# A nanobody against the tyrosine recombinase XerC

Target, XerC from Mycobacteriales: MTGDRYPDQQMPFAEPLPPQWQRFADLREDLLLNYSYNTARAYWNDLDEWFRWAVERDKDVLRLTEKDKKQYVALLRRRKYSESTIRRRTVTLRLLYRIKKNGRKNG

Starting nanobody, numbered sequentially along the chain: EVQLQASGGGLVQAGGSLRLSCAASRSISSMLAMGWYRQAPGKQRELVASITSGGRKYYPDSVKGRFAISRDNAENTVYLQMNSLKPEDTAVYYCNTLGKGLRLFWGQGTQVTVSS

Folding the sequences together gives this model.
């Protein structure tokens, strides 16, 4: 909530998403506020790729099944992404889901 | 970068219809979503229709059943068909795209005025 200095660094999530995806946007912001700018930018890119993949296949990025996740990982391997990149993207989605779960504990 | 040109606005009597067009300078088949928003004087800009790359459409309750979004990938154009117009629909209408990096790109607005 503080720090007008962060907009001067062109935070990747400054623009609002269309309202049907507001819950994803809110959870993403909640997650990324826990990290430095450079780390948050990397995790934002990871979530951007998951979101794009989900929308293109008419899926809800907040409710991906294990089959869905395996399909995305298989795509990344076909496109020759490094295993470290694949692992990071998988971890980032898992972190997002953890924020989603914890937020529901307090309503 | 994509450039968007909205057109088709004008003056129409209540109960009438208008069709807005939004032409893109690049292929729209690669955009995650395209949308129409409106802004009346003194009010915040609000979404009135969107369509995803997968074809999924979304409308807020205020226009559901009256407005229809569609796209023509061959023409790089998104349309908003507005039926049963009300004076409350008077606003500047904008189109946008949700592109790479989850960034929104906005077109110029087109004025729609619905007289009672």

None of these binders has been made or assayed, and all structures and effects on binding are predictions.

## CDR3 and the target helix

With Lys100Arg + Arg103Glu, both in CDR3, the modelled interface improves. Binder Lys100 only grazes target Arg52. Arginine rests against that residue despite their like charges, makes a backbone hydrogen bond with it and forms a salt bridge to target Glu56. Binder Glu103 merely brushes target Glu15, where Arg103 had no lasting contact. The salt bridge is the likeliest source of the gain, although neither mutation is tested alone. This mutant becomes the baseline.

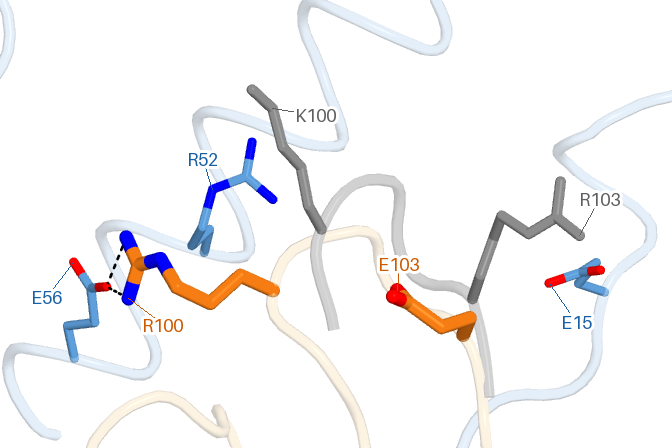
Lys100Arg + Arg103Glu near target Glu15, Arg52 and Glu56, with old side chains in gray, new ones in orange and target residues in blue. The close-ups each come from a single predicted structure, whose polar contacts are dashed; only those that persist from model to model count as bonds in the text.

Thr52Ser + Leu98Val is predicted to bind much more weakly. In the baseline, Thr52 of CDR2 lies against target Trp21 and Val55, while Leu98 of CDR3 meets target Leu17, Pro18 and Trp21. Each mutation removes a carbon from a side chain facing nonpolar surface, which could loosen the fit. The mutant cannot be placed reliably on the target, and the baseline stands.

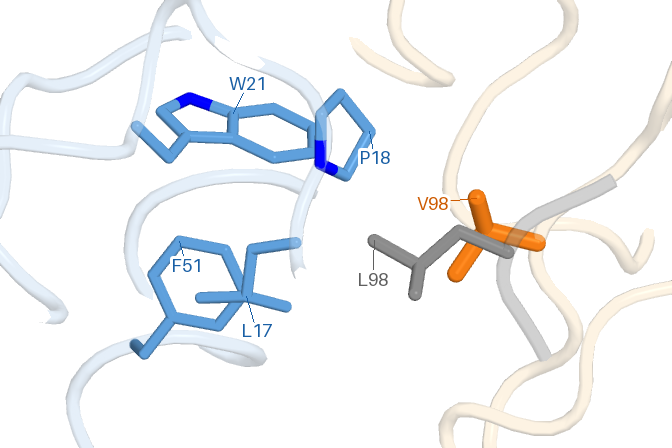
Leu98Val beside target Leu17, Pro18, Trp21 and Phe51.

For Arg100Lys + Leu104Trp in CDR3, predicted binding is greatly reduced, and the pair is discarded. Lysine restores the side chain that made no salt bridge to target Glu56, while tryptophan puts a large, rigid ring system where leucine touches target Pro18. Either could be costly, but no dependable binding mode emerges to distinguish them.

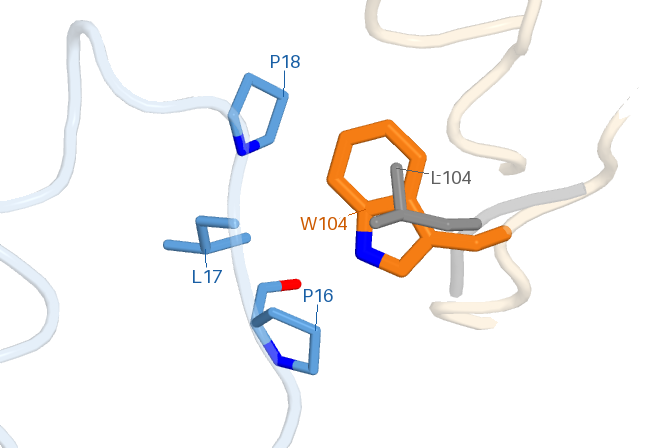
Leu104Trp, laid onto the baseline pose, with target Pro16, Leu17 and Pro18.

## CDR2 and the nonpolar contacts nearby

The CDR2 mutant Ser53Gly + Gly54Asn is expected to be a weaker binder and is set aside. Both original residues only skim the target around Val55 and Glu56, and the mutant's placement is uncertain, so contacts explain little. Moving a glycine along a loop changes which backbone shapes are accessible, and that may matter here.

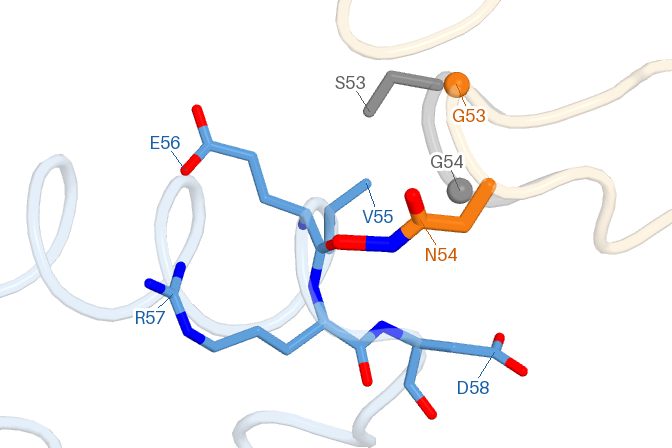
Ser53Gly + Gly54Asn near target Val55, Glu56, Arg57 and Asp58.

Under Leu32Phe + Leu98Asp + Arg100Lys, the modelled interface deteriorates sharply, and no convincing complex remains. Leu32 of CDR1, which leans on target Arg52 and Glu56, becomes bulkier, and the arginine that bridges to target Glu56 is removed. Aspartate also brings a charge to the nonpolar patch of target Leu17, Pro18 and Trp21, where shedding its water would be expensive. The three effects cannot be separated, and none of the mutations is kept.

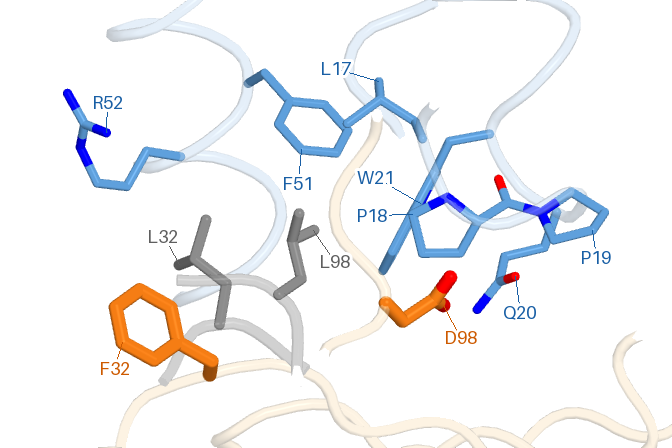
Leu32Phe and Leu98Asp, laid onto the baseline pose, with the target's Leu17 to Trp21 stretch, Phe51 and Arg52.

Predicted binding is stronger with Tyr58Leu in CDR2. The tyrosine lies against target Gln20, yet the leucine has no persistent contact, so the benefit appears indirect. Framework Tyr37 now hydrogen-bonds to target Gln20, framework Leu47 settles against the same residue, and binder Leu104 gains contact with target Leu17. Binder Arg100 also eases away from the like charge of target Arg52. Removing the large ring may let the target loop sit closer to the framework. The mutation joins the baseline.

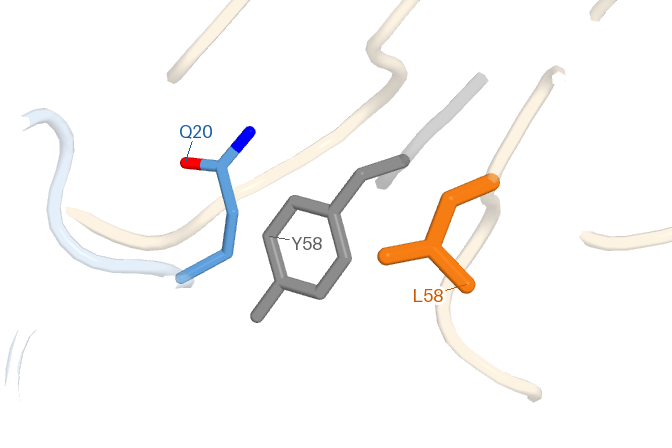
Tyr58Leu next to target Gln20.

## The target's proline-rich loop

Leu102Gln + Leu104Tyr is expected to be a far weaker binder. These CDR3 leucines cover nonpolar surface: Leu102 touches target Leu17, Asp48 and Phe51, and Leu104 runs along target Pro16 to Pro18. Glutamine adds a polar amide and tyrosine adds bulk, either of which could spoil that fit. The mutant's position on the target is unresolved, and both leucines stay.

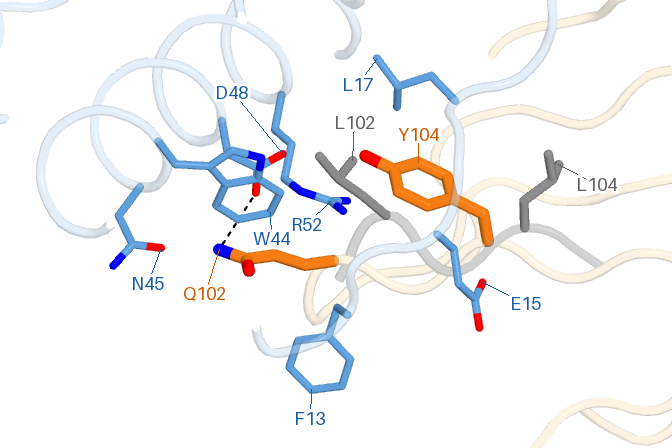
Leu102Gln + Leu104Tyr among target residues including Glu15, Leu17, Trp44 and Asp48.

With Ser53Asn + Leu98His, predicted binding is reduced. Binder His98 keeps contact with target Leu17 and Pro18 and hydrogen-bonds to the backbone of target Pro16, but it loses the leucine's contacts with target Trp21 and Phe51. The binder shifts, and its Ala33 also leaves target Trp21, while its Asn53 finds no regular partner. A new hydrogen bond seems a poor exchange for covering the aromatic rings, though the asparagine may contribute to the loss. The baseline is retained.

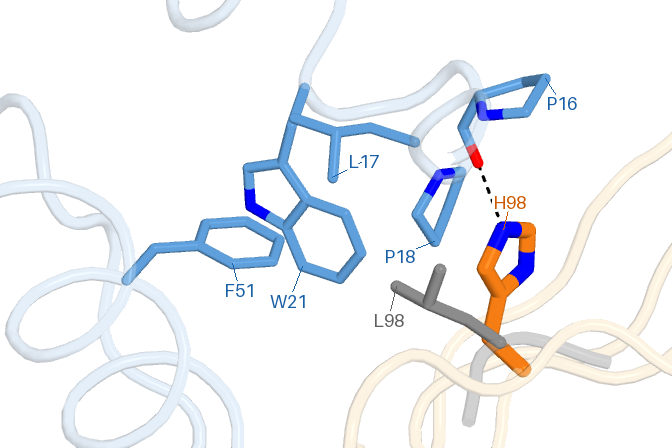
Leu98His with target Pro16, Leu17, Pro18, Trp21 and Phe51.

## Around target Glu56 and Asp58

The modelled interface deteriorates with Thr52Gln + Arg56Ile in CDR2. Binder Thr52 touches target Trp21 and Val55 and hydrogen-bonds to target Asp58; the longer glutamine retains only the Val55 contact. Binder Ile56 still lies against target Asp58, but lacks the arginine's positive charge and its backbone hydrogen bond. Poorer polar pairing with this aspartate is a plausible cause, and the pair is dropped.

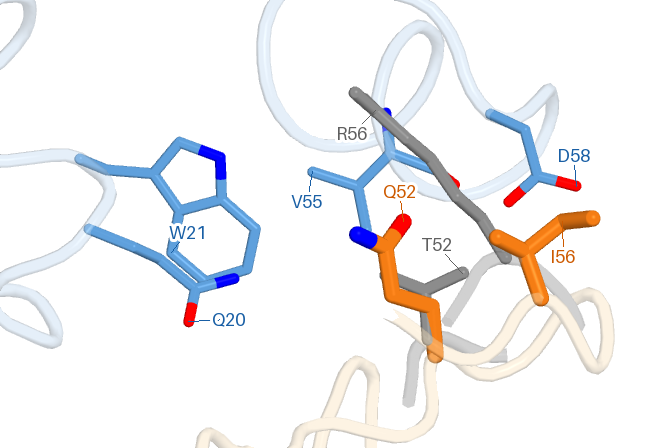
Thr52Gln + Arg56Ile near target Gln20, Trp21, Val55 and Asp58.

Arg56Lys + Leu104Val is predicted to bind more tightly. Binder Lys56 also lacks the backbone hydrogen bond to target Asp58, but it keeps a positive charge beside that acid. Binder Val104 gives up contact with target Pro16 and Leu17, stays against Pro18 and makes a backbone hydrogen bond with Glu15. Framework Tyr37 now reaches target Pro18, although binder Leu98 and Leu102 lose some contact with the target loop. A compact nonpolar side chain may seat this loop better, but the credit cannot be divided. Both mutations enter the baseline.

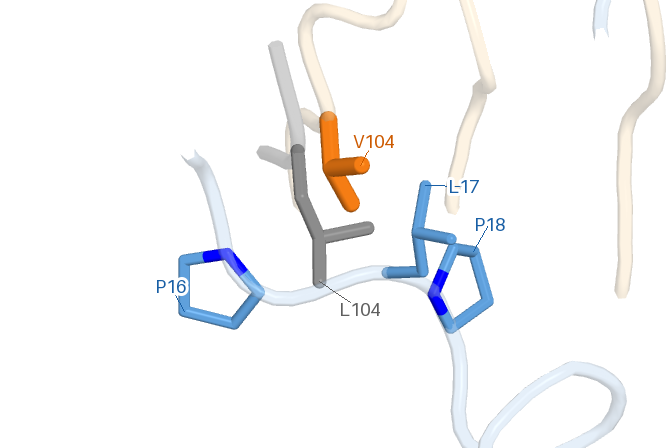
Leu104Val alongside target Pro16, Leu17 and Pro18.

For Lys56Pro + Gly101Val, predicted binding is much weaker. The contacts do not explain it: binder residue 56 still meets target Asp58, and binder residue 101 still just grazes target Arg52. Proline removes a charge and constrains CDR2, while valine restricts the CDR3 backbone where glycine leaves it free, so charge or loop strain may be responsible. Neither change is adopted.

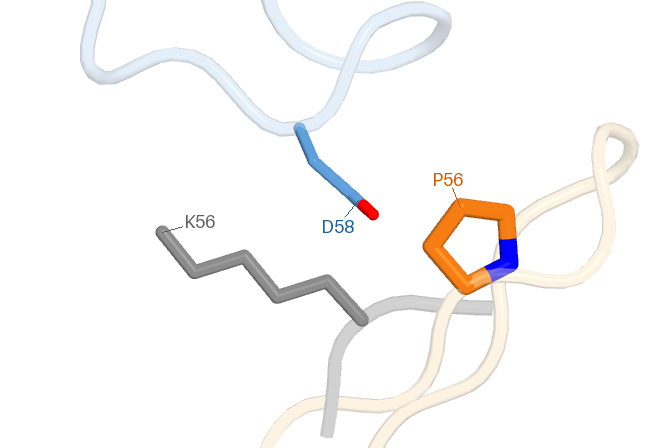
Lys56Pro beside target Asp58.

On its own, Gly54Glu in CDR2 is expected to make a weaker binder. The glycine lies at the fringe of target Asp58, and glutamate makes only glancing contact with target Glu56 and Asp58. It brings a negative charge near these acids without gaining a partner, which suggests repulsion. The baseline keeps its glycine.

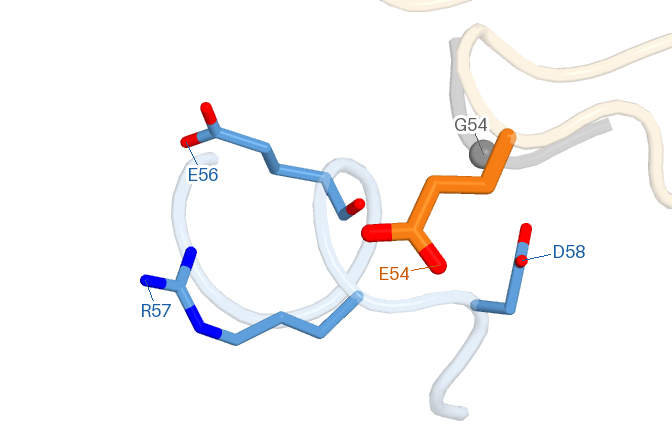
Gly54Glu facing target Glu56, Arg57 and Asp58.

Leu58Tyr + Arg100Lys, which restores two starting residues, is predicted to bind far more weakly and is not carried forward. Binder Lys100 preserves the backbone hydrogen bond with target Arg52 but loses the salt bridge to target Glu56, suggesting that positive charge alone cannot replace arginine's reach and geometry. Binder Tyr58 makes no lasting contact, and framework Tyr37 and Trp106 lose their hold on target Pro18 and Pro19, respectively. Since removing this tyrosine helped earlier, both reversions probably contribute.

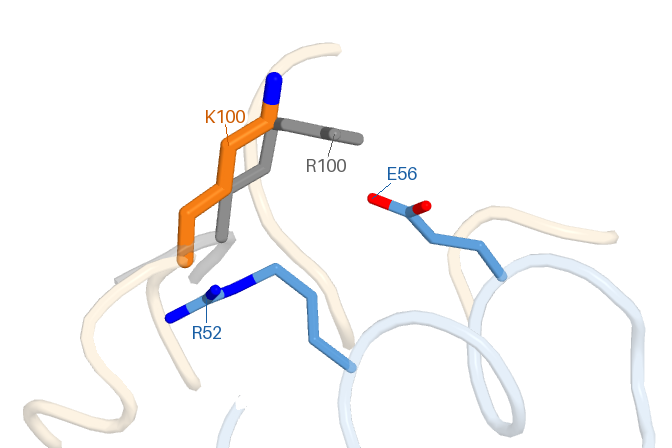
Arg100Lys with target Arg52 and Glu56.

## The helix face and its flanking loops

Predicted binding falls steeply with Ala33Ser + Gly54Ser + Leu102Asp. Serine adds a hydroxyl where Ala33 of CDR1 touches target Trp21, and another at the edge of CDR2. Aspartate replaces a leucine that lies against target Asp48 and Phe51, putting a negative charge beside an acid and an aromatic ring. That looks the least suitable change, but the mutant has no trustworthy bound structure to confirm it. The baseline remains as it is.

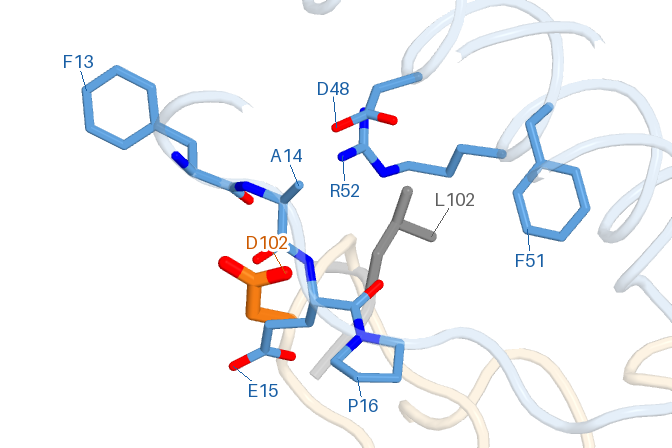
Leu102Asp, laid onto the baseline pose, with target residues including Glu15, Asp48, Phe51 and Arg52.

With Gly54Leu + Lys57Ile + Leu58His in CDR2, predicted binding is improved. Binder Leu54 lies against target Glu56 and Arg57, which glycine did not engage; unlike glutamate, it can cover the hydrocarbon parts of those side chains without adding charge. Binder His58 turns from the vicinity of target Gln20 to rest on target Asp58, and binder Ile57 just brushes the same aspartate. Binder Thr52 trades its hydrogen bond to target Asp58 for one to the Glu56 backbone. Binder Ser53 also bonds to target Glu56, while binder Ser50 releases target Gln20. The gain may come from this reseating of CDR2 as a whole, and all three mutations pass into the baseline.

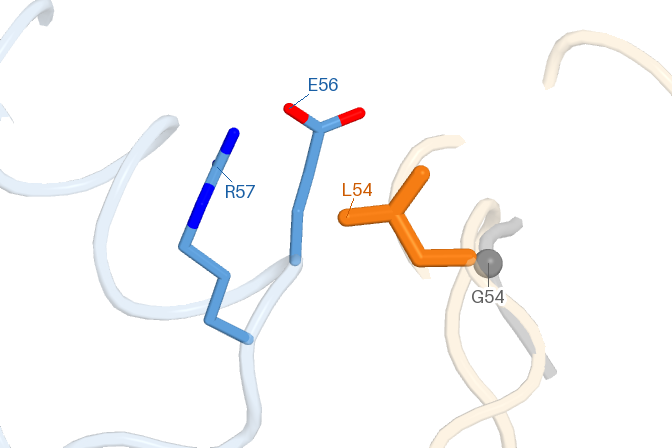
Gly54Leu with target Glu56 and Arg57, the previous binder laid onto the new pose.

Leu54Gly + Val104Gln is expected to be a much weaker binder. Glycine gives up the leucine's close contact with target Glu56 and Arg57. Binder Gln104 gains hydrogen bonds with target Glu15 and Pro16, but abandons target Leu17 and Pro18, and framework Tyr37 loses target Pro18 and Gln20. The new polar contacts apparently fail to make up for the nonpolar ones lost at both ends of the interface. The baseline is unchanged.

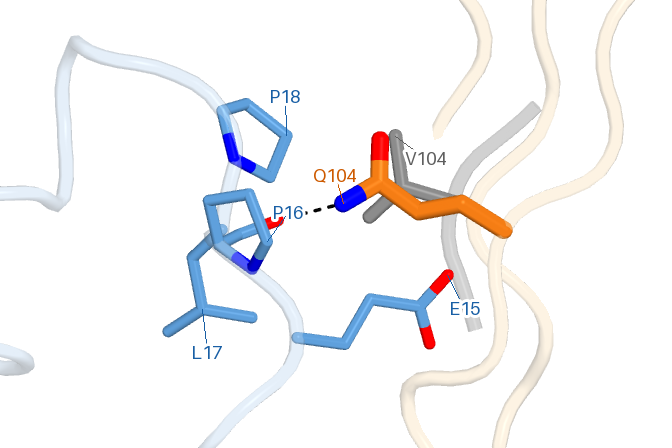
Val104Gln along target Glu15, Pro16, Leu17 and Pro18.

## What the XerC surface favors

The best design carries Gly54Leu + Arg56Lys + Lys57Ile + Tyr58His + Lys100Arg + Arg103Glu + Leu104Val. Its interface is modelled with confidence, and it is predicted to bind far more tightly than the starting nanobody.

Final sequence: EVQLQASGGGLVQAGGSLRLSCAASRSISSMLAMGWYRQAPGKQRELVASITSLGKIHYPDSVKGRFAISRDNAENTVYLQMNSLKPEDTAVYYCNTLGRGLEVFWGQGTQVTVSS

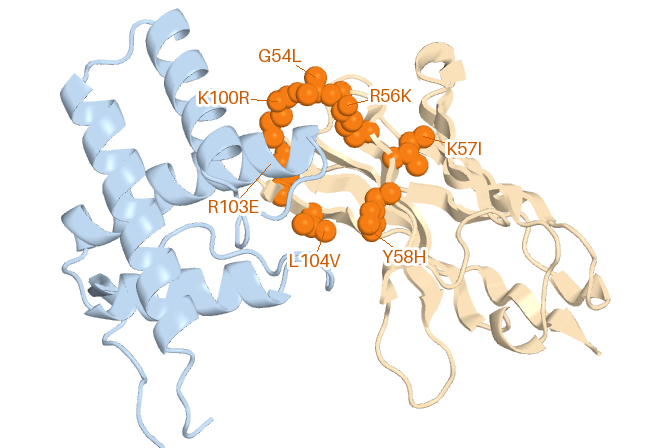
The final complex, with the target in pale blue, the binder in pale orange and side chains that differ from the start as orange spheres.

The predictions favor aliphatic side chains on the target's nonpolar surface: binder Leu98 against Trp21 and Phe51, binder Leu102 against Asp48 and Phe51, and a compact residue such as binder Val104 against Leu17 and Pro18. Framework Tyr37, Leu47 and Trp106 complete the hold on target Pro18 to Gln20.

Along the helix, they favor arginine at binder position 100 to pair with target Glu56, which also meets binder Leu32 and accepts hydrogen bonds from binder Thr52 and Ser53. An uncharged leucine suits binder position 54, while binder Lys56 and His58 flank target Asp58.

The predictions disfavor glutamate at binder position 54 and tyrosine at 58, the only preferences isolated by single mutations. Evidence from combined mutations also argues against polar or charged residues at binder positions 98 and 102, aromatic rings or glutamine at 104, lysine at 100, and proline at 56 together with valine at 101. Extra hydrogen bonds appear to be of little use when they come at the expense of the nonpolar fit.